# Reading a nanobody interface with a DUF427 protein

The target was a DUF427 domain-containing protein from Aurantimonadaceae: MTYASPAETRERITIEPSDRPVVVTFHDAVIASTKNSQILNEKGRDPVVYVPMGDVEMAFLEKTPKTTTCPFKGEASYWSISAEGAGAQDAIWAYESPREGVEAIAGHMAFDPRYFRVVVG

The starting binder was a nanobody (VHH): QVQLQESGGGLVQPGGSLRLSCAASGSITSNIYVGWYRQAPGKQREPVAISLTNGRTYYAEPVKGRFTISRDNAQNKVYLQMNSLKPEDTAVYYCWLYDRTSSTVSWGQGTQVTVSS

Predicted starting complex, target first:
């Protein structure tokens, strides 16, 4: 694995704070609600909404052994959700030690839109 | 579960400084995020500063260059040095801890900071 330099990362990724309301639901459960998200834009990819962990209902989530590694963002950790008799495996992620250039998503989580409804007001 | 207690809040004039402290009842290890959130009247709680496990820090844009977070793992303490304070910094400030091993979040009771002339 060859990791990107901070300069390479800043050329490909921008992160912008947002005060727009964000509500994340799983079936009928509200999992997260915030007006303090970080919007990550990466060249060639759709924007990803990152929600502060303090605004996430962590009690619904279980951290799993899965990890992945991005040469720009670092190592992602994953959580599964179990709520209302339903579940989704490894459907939430966070970069718990983000690389230089993407520090703004430290302490934030993202939600797989295949399983979560992410509504930005 | 770790218990958190803040101190150091108070009333200060614009341009002034305050230092907040947070005492943790359990060990603050290298595998723990610690930081500060704040909540102004009528607003949603927002992150202010987070000390990461690798010695790096995150600061919210409105406080960059004015606030400095530090941690003393041996003393189980977290600090927030707040300089060049503005009226918009008025809020209740909460100490916050995320344990990466157990995936648990702990909150302090909050300390009031009021910046007014």

The site included the target's strand residues Q38, P52, K63 and W79, helical residues M53 and G54, and a loop around E96. The binder met it with all three complementarity-determining regions (CDRs) and part of its framework. Numbering runs sequentially along each chain and follows no antibody scheme.

All structures, and all judgments of whether binding rose, fell or held, came from computation rather than measurement. Each variant was built on and compared with the best design so far, called the reference.

## CDR3 beside the target's M53 and W79

Carrying Y98N, the binder was predicted to be greatly impaired in binding relative to the starting reference. Its CDR3 tyrosine had packed against the target's M53 and hydrogen-bonded to E96. Asparagine is polar but much shorter, so it probably could not span both contacts. The variant could not be placed reliably on the target.

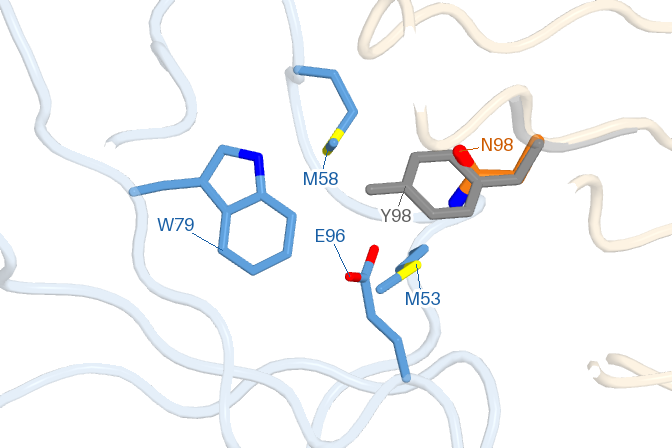
Y98N laid onto the earlier pose, with the old side chain gray, the new one orange, and target residues M53, M58, W79 and E96 blue. These views use one predicted model apiece and draw its polar contacts as dashes; some don't hold up in repeat predictions, and the text doesn't count them.

My read on S103E was a probable large loss in predicted affinity. The binder's serine, also in CDR3, had hydrogen-bonded to the target's W79. Glutamate adds length and a negative charge near the target's E62, either of which might have been unwelcome, but no dependable complex emerged to tell them apart.

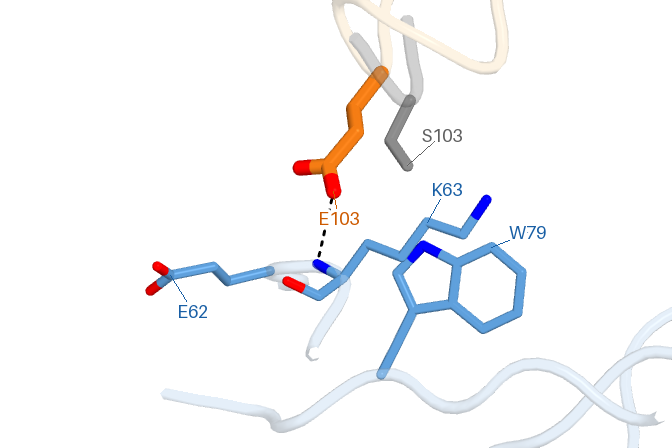
S103E with target residues E62, K63 and W79.

Computed binding strength for the S103L variant seemed far lower than for the reference. Leucine cannot make the serine's hydrogen bond to the target's W79, and the binding mode again became uncertain. With both a charged and a nonpolar replacement failing, size looked like a shared problem.

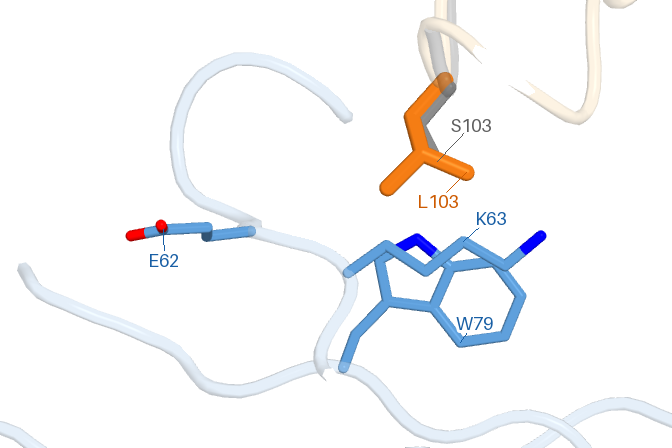
S103L laid onto the earlier pose, with target residues E62, K63 and W79.

## The CDRs around the target's E96 loop

Y58M was predicted to render the binder less potent at binding the target. This CDR2 tyrosine had hydrogen-bonded to the target's Q38 and rested against A104 and H108. Methionine keeps some hydrophobic bulk but has neither the flat ring nor the hydroxyl, which may explain why no convincing placement was found.

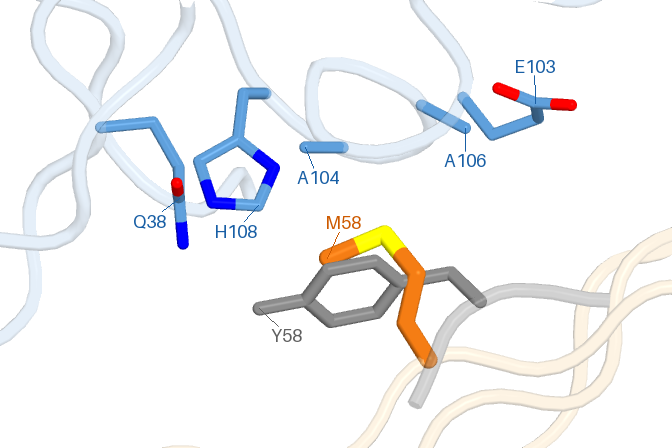
Y58M with target residues Q38, A104 and H108.

What Y33R and R100P did together was sharply reduce modelled binding. The binder's Y33, in CDR1, had packed on the target's E96 and G107 and hydrogen-bonded to the E96 backbone. Its R100, in CDR3, had formed a salt bridge with E96 and a backbone hydrogen bond to K63. Proline removes both the charge and the backbone NH, but with two mutations and no trustworthy structure, the blame could not be divided.

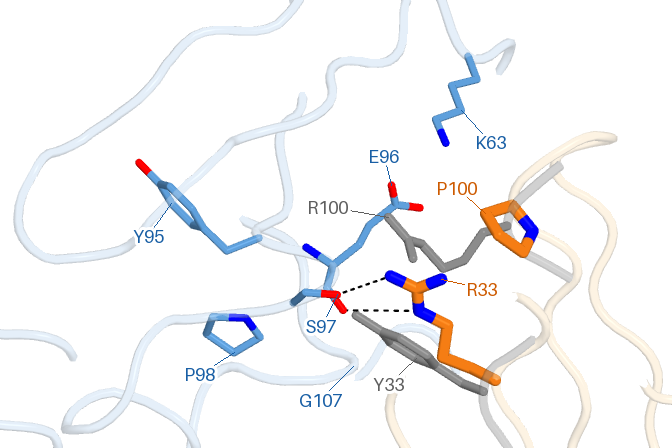
Y33R and R100P with target residues K63, E96 and G107.

The CDR2 pair L52I and R56H seemed to enhance predicted affinity. The binder's I52 kept leucine's contact with the target's A106 and also reached E96. Its H56 packed on the target's P98, giving up arginine's contact with R99 and its hydrogen bonds to the P98 and R99 backbone.

Compact side chains may have fitted this loop better, although neither mutation was tested alone. Some framework contacts also disappeared, including the binder's Y37 against the target's P52. Both mutations were carried forward in the new reference.

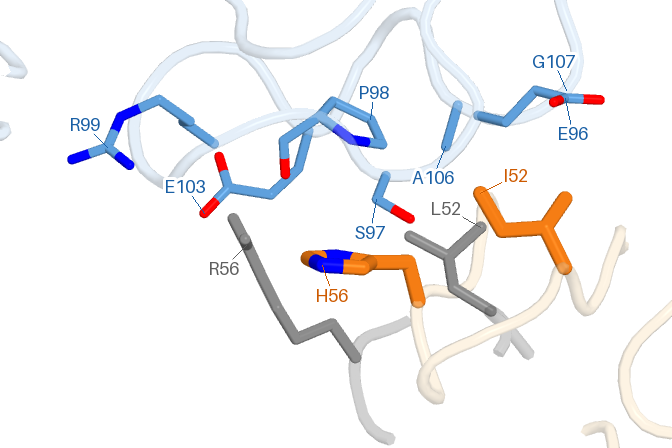
L52I and R56H with target residues E96, P98, R99 and A106.

Carrying T53H and W96S, the binder was predicted to be severely impaired. Its T53, in CDR2, had only grazed the target's E96 and S97, whereas its W96, in CDR3, had lain against the target's M53 and G54. Shrinking tryptophan to serine plausibly removed important packing, though histidine might also have crowded the loop. The complex was too uncertain to say.

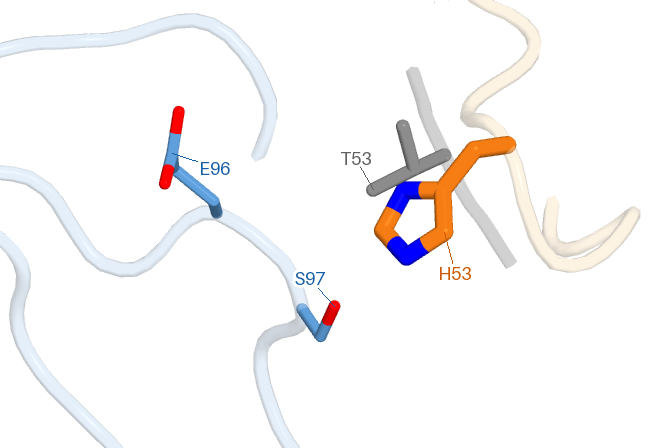
T53H with target residues E96 and S97.

For Y33H, my read was a probable loss in computed affinity. In this reference, the binder's tyrosine had packed on the target's M53 and E96 and hydrogen-bonded to E96. Histidine still touched E96 and bonded to its backbone, but no longer reached M53. The smaller ring apparently did only part of the job, and a new contact between the binder's I52 and the target's P98 did not compensate.

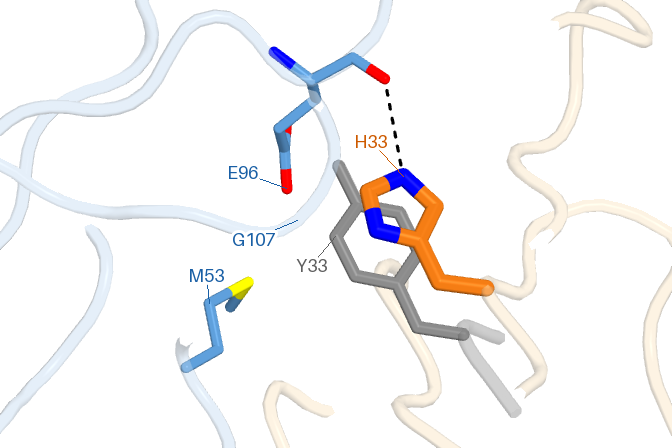
Y33H with target residues M53, E96 and G107.

## The target's M58, K63 and their surroundings

Predicted binding strength for the variant with Y58L and Y98K seemed far below that of the reference. The binder's Y58 had rested on the target's H108, while its Y98 now packed on M53 and M58 and hydrogen-bonded to W79. Both rings were lost, and lysine brought a charge toward two methionines. No reliable arrangement emerged, and the effects could not be separated.

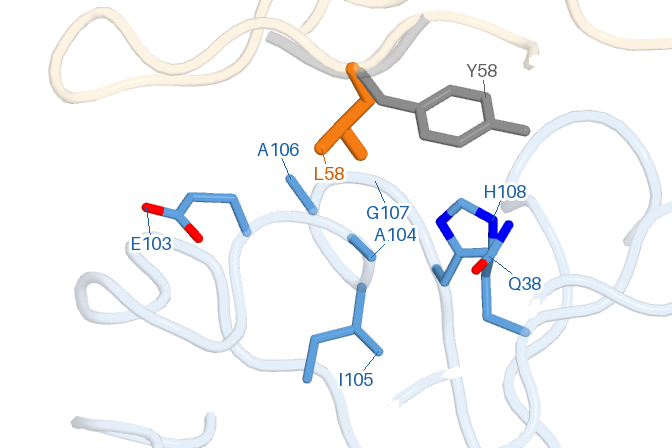
Y58L laid onto the earlier pose, with target residues including Q38, A106 and H108.

Y98F was expected to leave the binder much less potent at binding the target. Phenylalanine retains the ring that had packed on the target's M53 and M58, but lacks the hydroxyl to bond with W79. That so small a change left the binding mode unresolved suggested that the hydroxyl mattered.

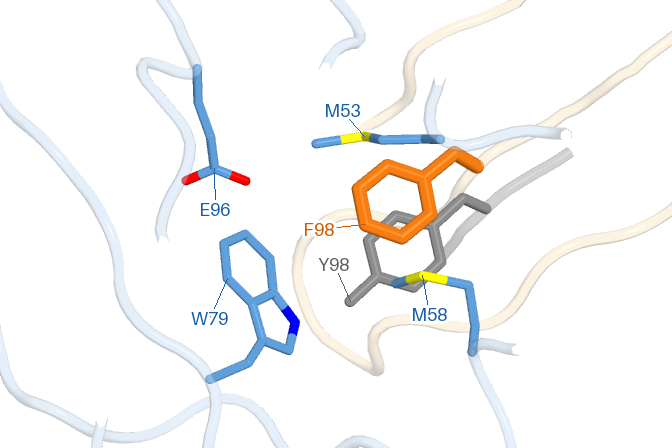
Y98F with target residues M53, M58, W79 and E96.

What Y98K and R100K did, in the prediction, was greatly reduce binding. The binder lost the tyrosine ring and its bond to the target's W79. Its R100 had paired with the target's E96 while lying close to the positively charged K63, and lysine kept that charge. The tyrosine was the likelier culprit given the earlier variants, but that remained an inference, with no credible complex to inspect.

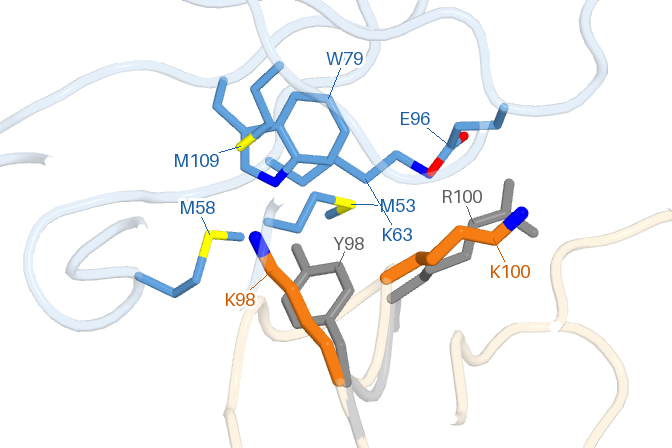
Y98K and R100K laid onto the earlier pose, with target residues M53, M58, K63, W79 and E96.

R100S seemed to enhance predicted affinity greatly. The binder gave up its salt bridge to the target's E96, but also shed the like charge beside K63, against which the small serine now packed. The binder's Y33 gained a hydrogen bond to K63, and its framework Y37 bonded to the side chain and backbone of the target's D55, although I52 lost touch with A106.

The arginine's repulsion or bulk had probably cost more than its salt bridge returned, a reason to inspect every neighbor of a charged residue. R100S joined L52I and R56H in the new reference.

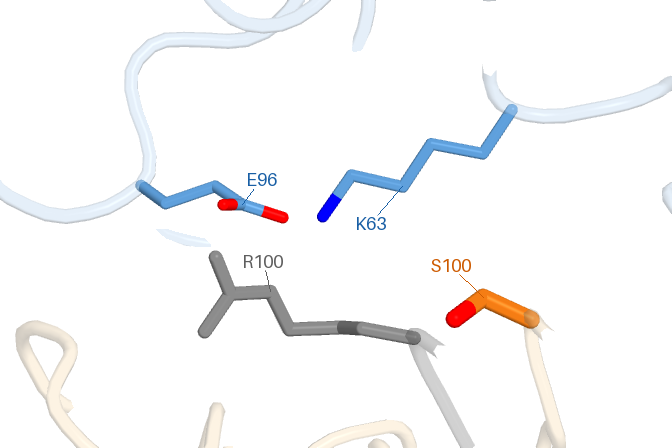
R100S with target residues K63 and E96.

## The aromatic contacts and the target's L61 strand

Carrying Y33R and S103T, the binder was heavily impaired in modelled binding. Its Y33 had packed on the target's M53 and E96 and hydrogen-bonded to both K63 and E96, while its S103 bonded to the L61 backbone. Arginine could have put a positive charge back beside K63, and threonine keeps a hydroxyl but adds a branch. The binder could not be placed with confidence, and neither mutation was isolated.

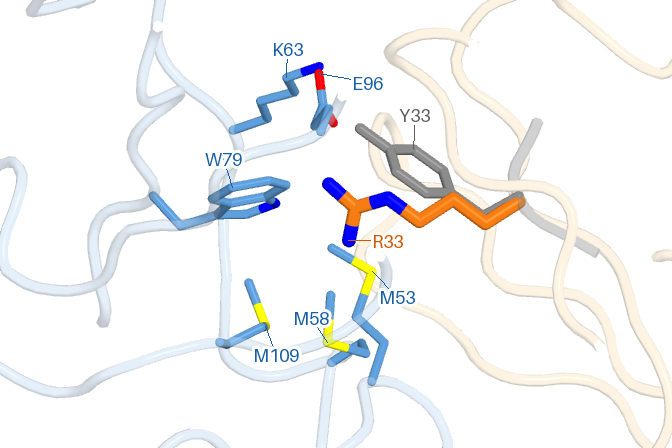
Y33R laid onto the earlier pose, with target residues including M53, K63 and E96.

My read on H56Y with Y98N was a probable steep drop in predicted affinity. The binder's H56 had packed on the target's P98 and E103 and shared a backbone hydrogen bond with E96. Its Y98 had contacted the target's M58 and W79. Because Y98N had already fared badly alone, this unresolved complex said little about tyrosine at binder position 56.

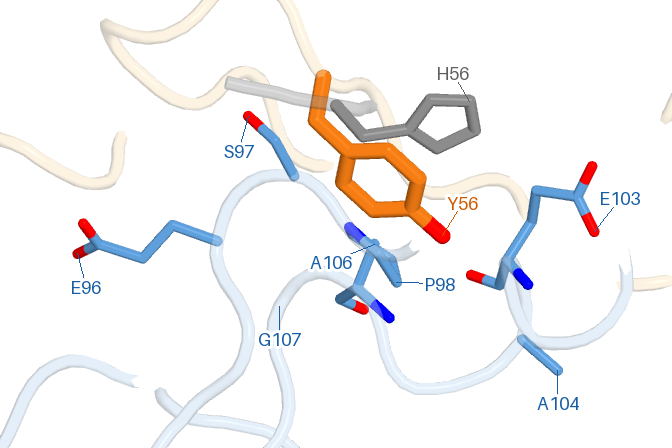
H56Y laid onto the earlier pose, with target residues including E96, P98 and E103.

Computed binding strength for the W96D variant seemed far lower than for the reference, and no dependable complex was found. The binder's tryptophan had covered the target's M53 and G54. Glycine has no side chain, so it leaves a surface that a broad ring can lie against. A short, charged aspartate was presumably a poor substitute.

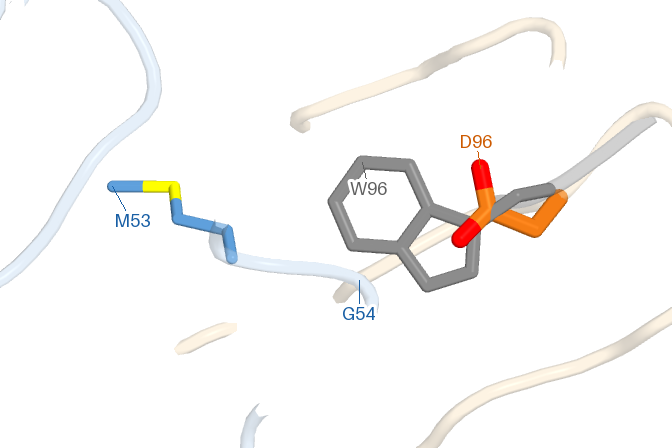
W96D with target residues M53 and G54.

Y98M was predicted to make the binder less potent at binding the target. Methionine preserved the packing on the target's M58 but lost the hydrogen bond to W79. The binder's Y33 also lost its bond to the target's K63, and Y37 its bonds to D55, while H56 gained one to the P98 backbone. Hydrophobic contact alone apparently could not hold the surrounding interface in place.

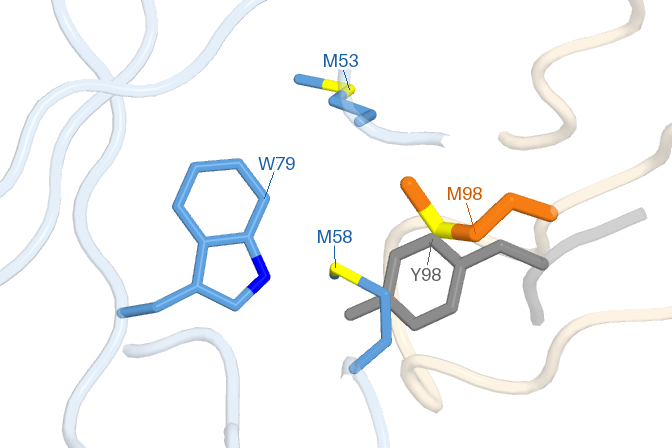
Y98M with target residues M53, M58 and W79.

What Y58V and S103K did was cut modelled binding substantially. The binder's V58 still touched the target's A106 but no longer reached H108. Its K103 lay along the target's L61 and E62, without the serine's hydrogen bond to the L61 backbone. The binder's Y37 also came away from the target's D55. Either mutation, or both, could have been responsible.

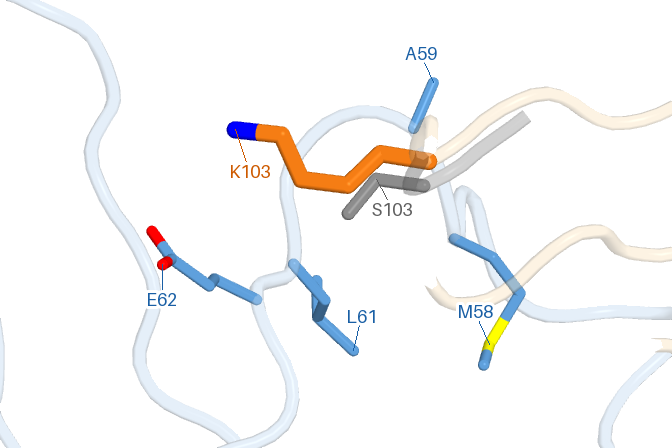
S103K with target residues M58, A59, L61 and E62.

I50Y and W96V together seemed to diminish predicted affinity greatly. The binder's I50, in CDR2, had fitted against the target's P52 and G107, beside its W96 on M53 and G54. Tyrosine may have overfilled one space while valine underfilled the other, though the complex was too uncertain to confirm either.

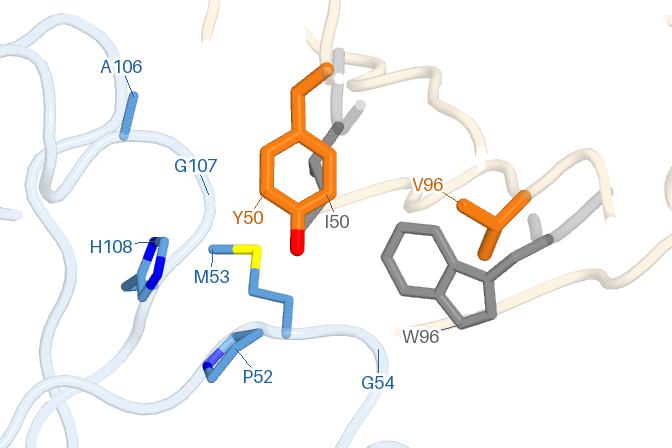
I50Y and W96V with target residues including P52, M53, G54 and G107.

Carrying Y98F, this time alongside S100, the binder was predicted to be impaired relative to the reference. The ring packed on the target's M53, M58 and W79, and new contacts appeared elsewhere, including the binder's Y33 against the target's G107. Yet the hydrogen bond to W79 was gone, as were those from the binder's Y33 to K63 and Y37 to D55. The same bonds had vanished with Y98M, suggesting that the hydroxyl helped set the binder's position.

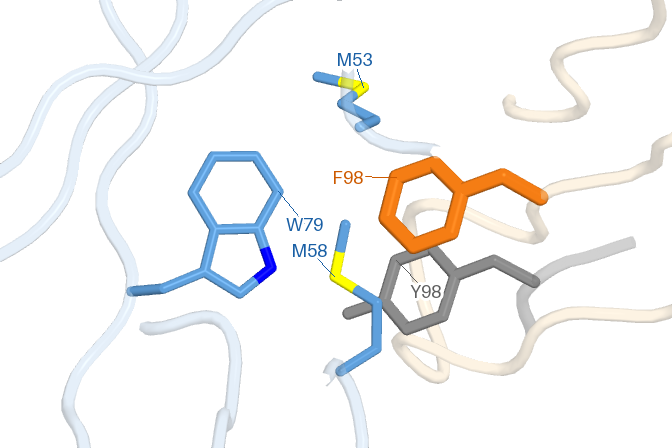
Y98F with target residues M53, M58 and W79.

## The whole interface

The best design carried L52I, R56H and R100S, and was predicted to bind far better than the start, with a confidently modelled interface. Its sequence was: QVQLQESGGGLVQPGGSLRLSCAASGSITSNIYVGWYRQAPGKQREPVAISITNGHTYYAEPVKGRFTISRDNAQNKVYLQMNSLKPEDTAVYYCWLYDSTSSTVSWGQGTQVTVSS

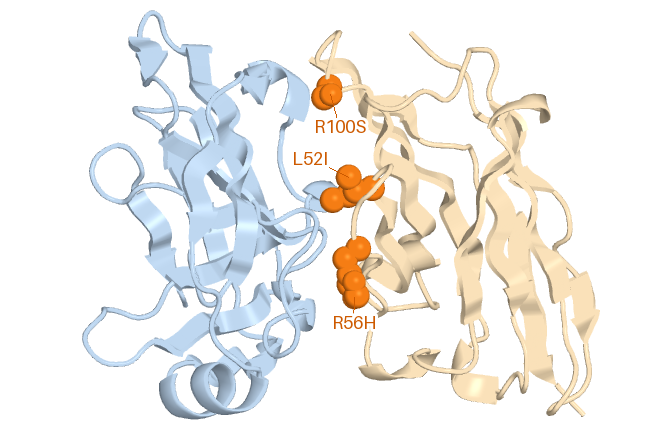
The final complex, with the target pale blue, the binder pale orange, and side chains that differ from the start shown as orange spheres.

The predictions favored a core of large aromatic side chains on the binder. Tryptophan at 96 covered the target's M53 and G54, and tyrosine at 33 linked M53, K63 and E96. Tyrosine at 98 packed on the target's M58 and bonded to W79, and every replacement tried there was worse. Tyrosine at 58 rested on the target's A106 and H108. The binder's I50 and framework Y37, P47 and W107 added contacts around the target's P52 to D55, though none was tested alone.

Around that core, the predictions favored compact residues: serine at binder position 100 beside the target's K63, serine at 103 against the L61 backbone, and isoleucine at 52 with histidine at 56, as a pair, along the E96 loop. They argued against shrinking the aromatics, removing the Y98 hydroxyl, enlarging S103, or placing a long, positively charged side chain beside the target's K63, even when it offered a salt bridge to E96.